Biochemist: The target is a phage protein from Clostridium botulinum, or possibly one domain of it.

Its sequence: MSMNADFQVILKKENDKGEIIDKPLTIVCQSKNPARMVDFHCECIGKNGQMLVGTFVEKAVEENLIVSPKNLIEQINESENVIELYAEIMKEVAEFSDNPKRYRLAKETSKLKDKEQSNK

The starting design, an 85-residue minibinder: QSLYDFLFNGNFTKEEAIKYLEENRDEMPDKVFDYIKEYKEALKELEKTDDKEEKERLKKLAKYFYAMVMKYAIVAAYVAKKENN

Structure prediction before any mutation:
Amino acid sequence: MSMNADFQVILKKENDKGEIIDKPLTIVCQSKNPARMVDFHCECIGKNGQMLVGTFVEKAVEENLIVSPKNLIEQINESENVIELYAEIMKEVAEFSDNPKRYRLAKETSKLKDKEQSNK
Amino acid sequence: QSLYDFLFNGNFTKEEAIKYLEENRDEMPDKVFDYIKEYKEALKELEKTDDKEEKERLKKLAKYFYAMVMKYAIVAAYVAKKENN
């Protein structure tokens, strides 16, 4: 049974006046079966032993570990903060894929704490 | 060479990466070292195993554990770099 969660990243985009503005983007993830995730992780290790962060995110989109937005890679590459976006998205997707239920609970708890902070 | 630069831009063998992480243990979450332990245990079992199918299973498992080492190490290094900005 698959489970979905979402998170936000901030795209840095240049407007017509040359100003860098923040554009929030919601990314939706979907859990995958454990056997596929083993192969997925193995496929992200390069010949030099490093985790290929770009490959991780791109494969996540290709294989519906990231299900929305479908043009995520395009939007990242059009932004001013490309490298930071890849790293941040990898972090969130890595945490989600390890324990989707726990990830959703942590996000809900964080949202409630933010609400309580702003009411004070 | 910072941990972030090593992990993101470096060129290393799996053994060199693990040694570097072990030398910088205080900069990494325990989970990284839990997976290093699993990786080493899988390699140890691989050396003892003669069965062809079990060898293939252990090779894949070792590769997976190494991938998990690198995944958590890279995430931790990114978070640390971001906190220093």

Where do they meet?

Structural biologist: The binder's fourth helix lies against target helices bearing His41, Phe56, Ala87 and Lys91, while a binder loop meets the target loop around Asn48, Gly49 and Gln50. Every structure, gain, loss and tie here is computed rather than measured.

Biochemist: How would you tag the binder swap Asn11Gly: better, worse or a tie?

Structural biologist: Better, by a large predicted margin, so it becomes the baseline. In the binder loop, Asn11 rests against target Asn48, whereas Gly11 makes a backbone-to-backbone hydrogen bond with it. Glycine's flexibility may let the two main chains align.

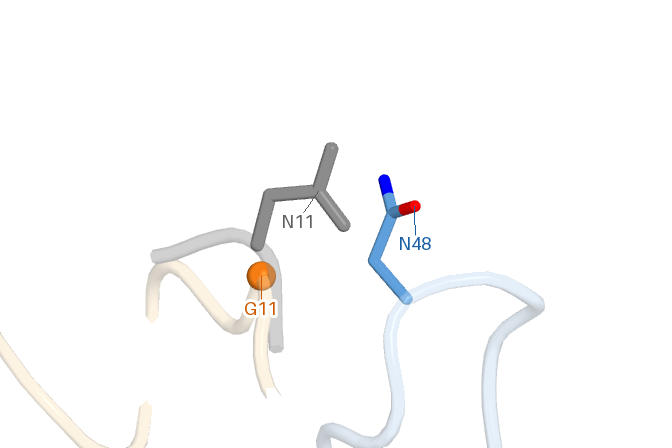
Asn11Gly beside target Asn48, with the old side chain gray, the new residue orange and the target blue. Only one of the repeated predictions is pictured each time, with dashes for its possible hydrogen bonds; only those that persist from model to model count as bonds in the text.

Biochemist: Can I order Phe8Met without worrying about losing binding?

Structural biologist: No, predicted binding drops sharply. Both side chains reach from the first helix to target Val53, but binder Lys71 loses contact with target Phe56. A rigid ring may brace the interface better than flexible methionine.

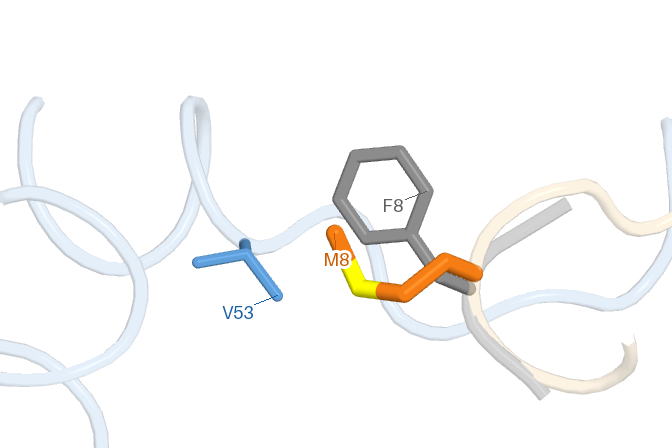
Phe8Met beside target Val53.

Biochemist: What is the impact of Phe12Tyr/Met70Ala on binding strength?

Structural biologist: Computed strength decreases greatly. In the baseline, loop residue Phe12 lies against target Gly49 and Gln50, and fourth-helix Met70 against target Ile45. This candidate has no reliable placement, and the pair alone cannot tell us which swap is responsible.

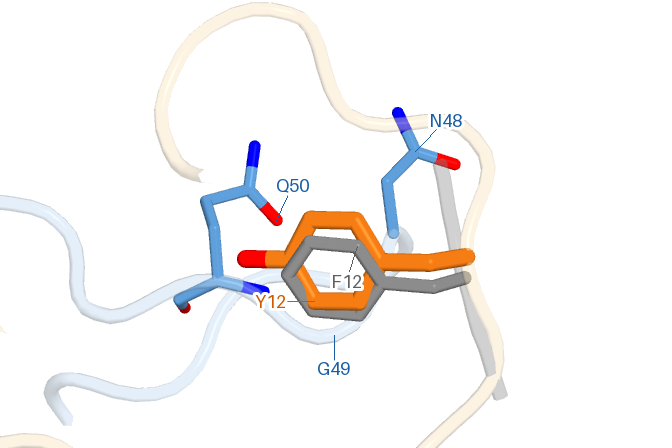
Phe12Tyr laid onto the baseline pose, with target Asn48, Gly49 and Gln50.

Biochemist: Is Phe12Tyr alone a poorer binder than the baseline?

Structural biologist: No, it is predicted to be about equivalent, and the baseline stays. Tyrosine keeps the same packing and the backbone hydrogen bond to target Asn48. That points to Met70Ala, alone or in combination, as the pair's problem, perhaps because alanine is too short to cover target Ile45.

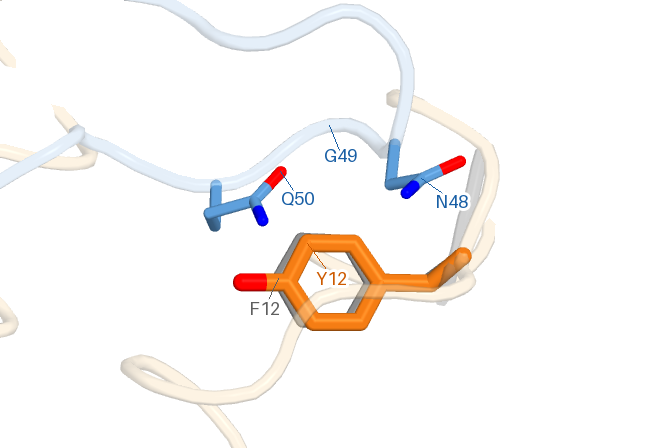
Phe12Tyr with target Asn48, Gly49 and Gln50.

Biochemist: Should Phe12Val/Tyr64Arg count as a gain of binding?

Structural biologist: No, it is a large predicted loss, with no dependable bound arrangement. Two rings disappear: Phe12 from the loop, and fourth-helix Tyr64, which covers target Val38 and His41. Either loss could matter.

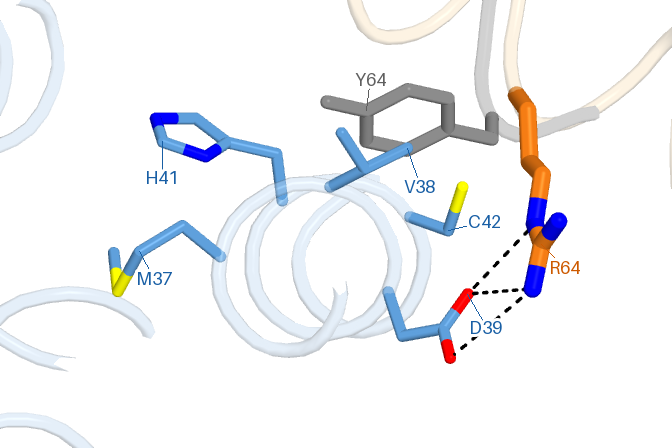
Tyr64Arg near target Val38, Asp39, His41 and Cys42.

Biochemist: Better, worse or a tie for Gly10Trp/Lys82Arg?

Structural biologist: Far worse, by prediction. Loop residue Gly10 only grazes the target. Trp10 settles against target Gln50, but binder residues 11 and 12 lose their backbone bonds to target Asn48, despite new contacts nearby. On the fourth helix, Arg82 keeps the salt bridge to target Glu88 but sits near the similarly charged target Lys91. Loop distortion and repulsion are both plausible.

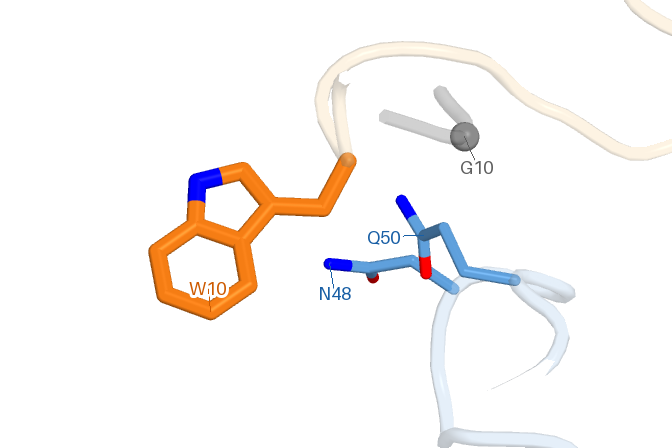
Gly10Trp with target Asn48 and Gln50.

Biochemist: Could I order Gly11Tyr/Lys71Tyr and expect to keep binding?

Structural biologist: No, binding is expected to fall steeply, and the candidate's position is uncertain. It replaces both the loop glycine and fourth-helix Lys71, which hydrogen-bonds to target His41 and lies against target Met51, Phe56 and Ala94. A bulky ring might fit poorly at either place.

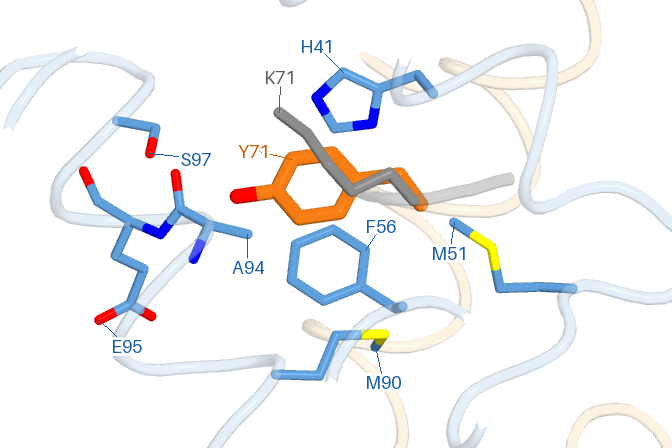
Lys71Tyr among target His41, Met51, Phe56, Met90 and Ala94.

Biochemist: How does Lys71Asp affect binding strength?

Structural biologist: Modelled strength decreases greatly, and no convincing complex emerges. Aspartate is probably too short to reproduce lysine's hydrogen bond and packing, and it would bring a negative charge into largely nonpolar surroundings.

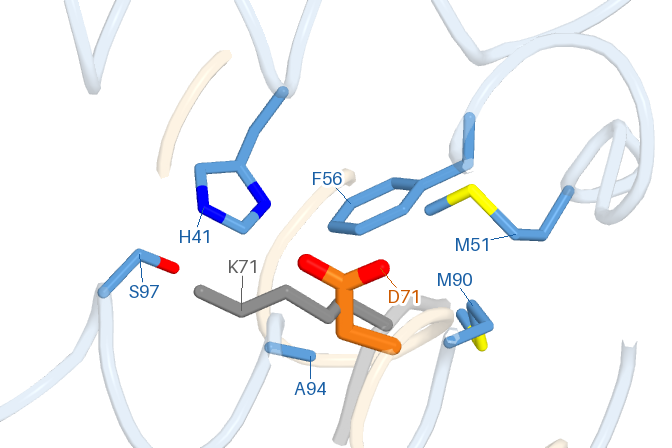
Lys71Asp among target His41, Met51, Phe56, Met90 and Ala94.

Biochemist: Is Leu7Met/Lys31Thr a poorer binder than the baseline?

Structural biologist: Yes, much poorer in the prediction, which cannot place it reliably. First-helix Leu7 only brushes target Gln50, while third-helix Lys31 forms a salt bridge with target Asp98. Threonine cannot supply that charge, though the leucine swap may also contribute.

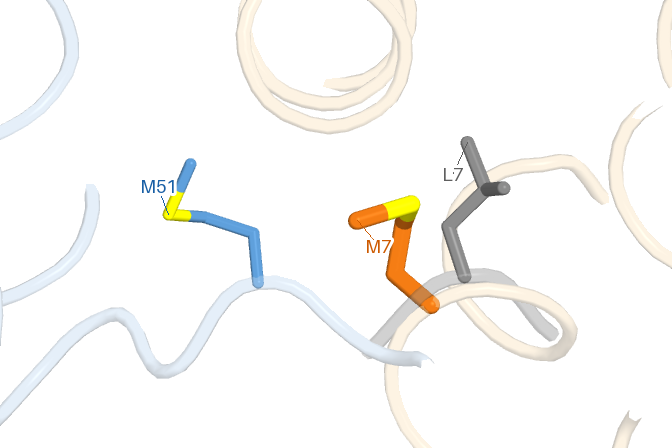
Leu7Met laid onto the baseline pose, near target Met51.

Biochemist: Does Tyr78Asp qualify as a gain of binding?

Structural biologist: No, it loses a great deal of predicted binding. Fourth-helix Tyr78 spans target Ala87, Glu88 and Lys91 and hydrogen-bonds to that glutamate. Asp78 scarcely reaches target Ala87, and binder Lys82 loses its salt bridge to target Glu88. Lost coverage and repulsion between acids are likely causes.

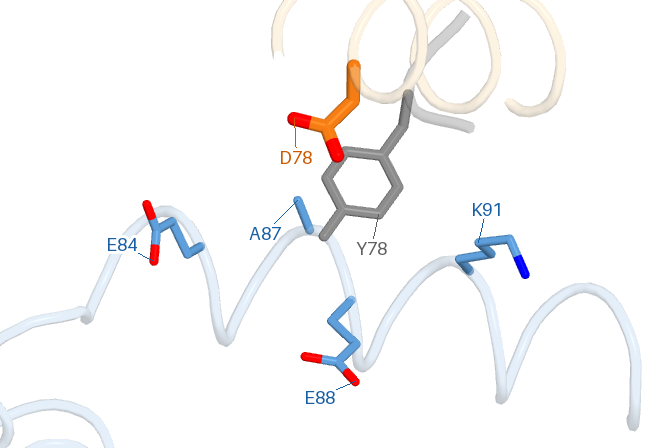
Tyr78Asp facing target Glu84, Ala87, Glu88 and Lys91.

Biochemist: Which tag fits Tyr66His/Val75Leu: better, worse or tie?

Structural biologist: Worse, by a wide computed margin. Both sit on the fourth helix. His66 keeps tyrosine's hydrogen bond to the target Gly49 backbone but loses target Ile45, while Leu75 still meets target Lys91. The first helix gains contacts, yet both backbone bonds to target Asn48 vanish. Neither swap can be singled out.

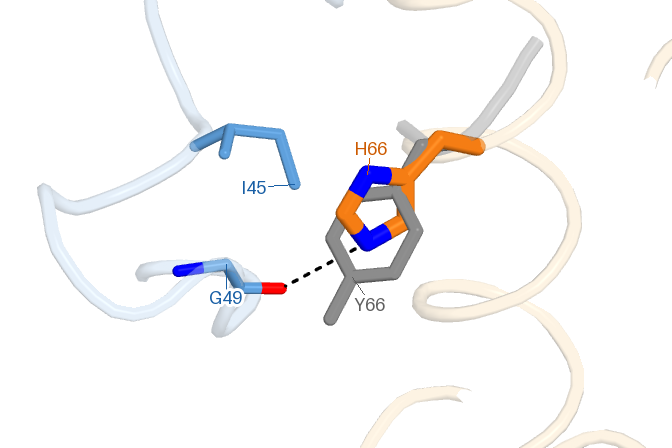
Tyr66His with target Ile45 and Gly49.

Biochemist: Can I order Val75Ile/Val79Thr without sacrificing binding?

Structural biologist: Yes, predicted binding holds about steady, though the baseline stays. Both fourth-helix valines touch target Lys91. Ile75 maintains that contact while Thr79 only skims it, suggesting that this patch accepts modest changes.

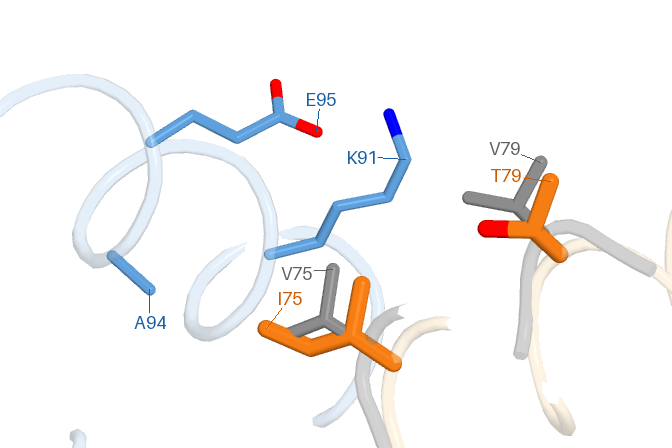
Val75Ile/Val79Thr near target Lys91, Ala94 and Glu95.

Biochemist: What does Ala67Trp do to binding strength?

Structural biologist: Predicted strength decreases sharply, leaving no trustworthy pose. Ala67 tucks from the fourth helix against target His41 and Ile45, where there is probably no room for tryptophan.

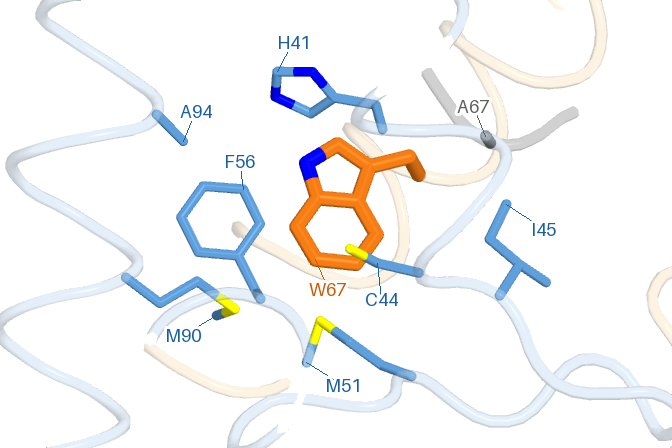
Ala67Trp among target His41, Ile45, Met51 and Phe56.

Biochemist: Does Tyr4Phe/Lys14Ala bind more poorly than the baseline?

Structural biologist: No, it is predicted to bind better and becomes the baseline, retaining Gly11. First-helix Tyr4 only grazes target Val53 and Ala87, whereas Phe4 nestles against target Ile83 and Ala87, and binder Phe8 also reaches that isoleucine. Removing the hydroxyl may suit this nonpolar patch. Second-helix position 14 has no consistent target contact either way, but its contribution cannot be excluded.

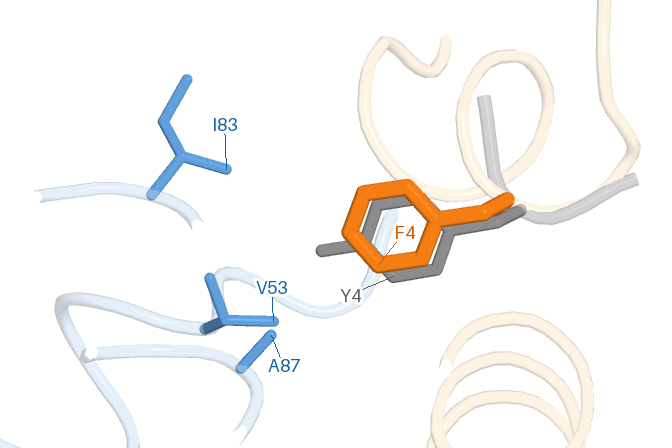
Tyr4Phe with target Val53, Ile83 and Ala87.

Biochemist: Should Met70Gln be considered a gain of binding?

Structural biologist: No, it loses binding in the prediction. Glutamine still touches target Ile45, but a polar amide probably suits it less than methionine does. Among other shifts, binder Lys71 loses target Phe56 and binder Ile74 loses target Met90.

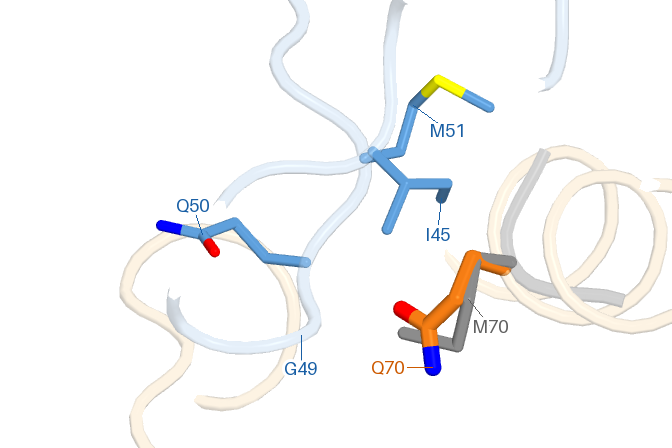
Met70Gln near target Ile45, Gly49, Gln50 and Met51.

Biochemist: On this baseline, is Phe12Tyr better, worse or a tie?

Structural biologist: Worse, as computed, although it ties on the earlier baseline. Its own contacts are unchanged, while the salt bridge to target Asp98 passes from binder Lys31 to Lys71. The contacts do not clearly explain the drop.

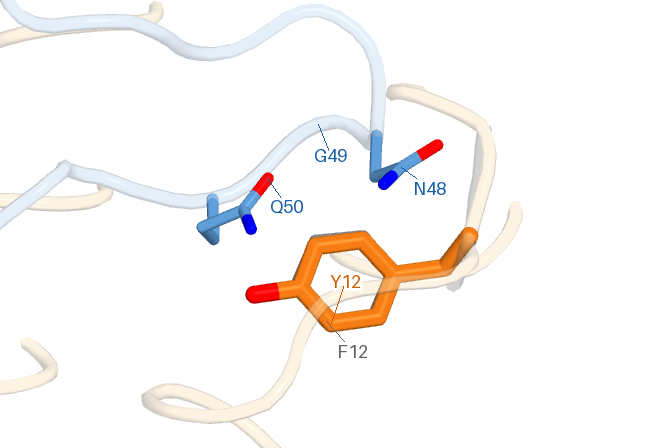
Phe12Tyr against target Asn48, Gly49 and Gln50.

Biochemist: Which design comes out best overall?

Structural biologist: Asn11Gly/Tyr4Phe/Lys14Ala, predicted to be far better than the start, with a confidently modelled interface.

Its sequence: QSLFDFLFNGGFTAEEAIKYLEENRDEMPDKVFDYIKEYKEALKELEKTDDKEEKERLKKLAKYFYAMVMKYAIVAAYVAKKENN

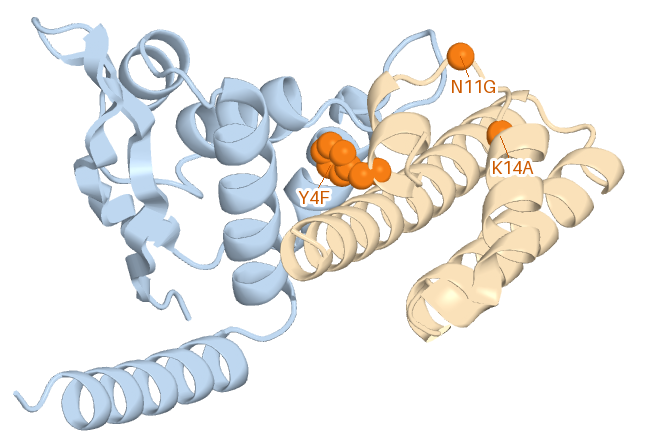
The whole final complex, with the target pale blue, the binder pale orange and side chains that differ from the start as orange spheres.

Biochemist: What does this target want from a binder?

Structural biologist: The predictions favor a fourth helix with small Ala67 against target His41 and Ile45, nonpolar Met70 over that isoleucine, long Lys71 reaching target His41, and Tyr78 across target Ala87, Glu88 and Lys91. They favor glycine at binder position 11, with the loop backbone bonded to target Asn48, and phenylalanine at 8 and 12. Support for binder Phe4, Lys31, Tyr64 and Tyr66 is less direct, coming from paired swaps, while positions 75 and 79 tolerate the conservative pair tried.

They argue against bulk at binder position 67, aspartate at 71 or 78, glutamine at 70, and changes that break the loop's backbone bonds to the target.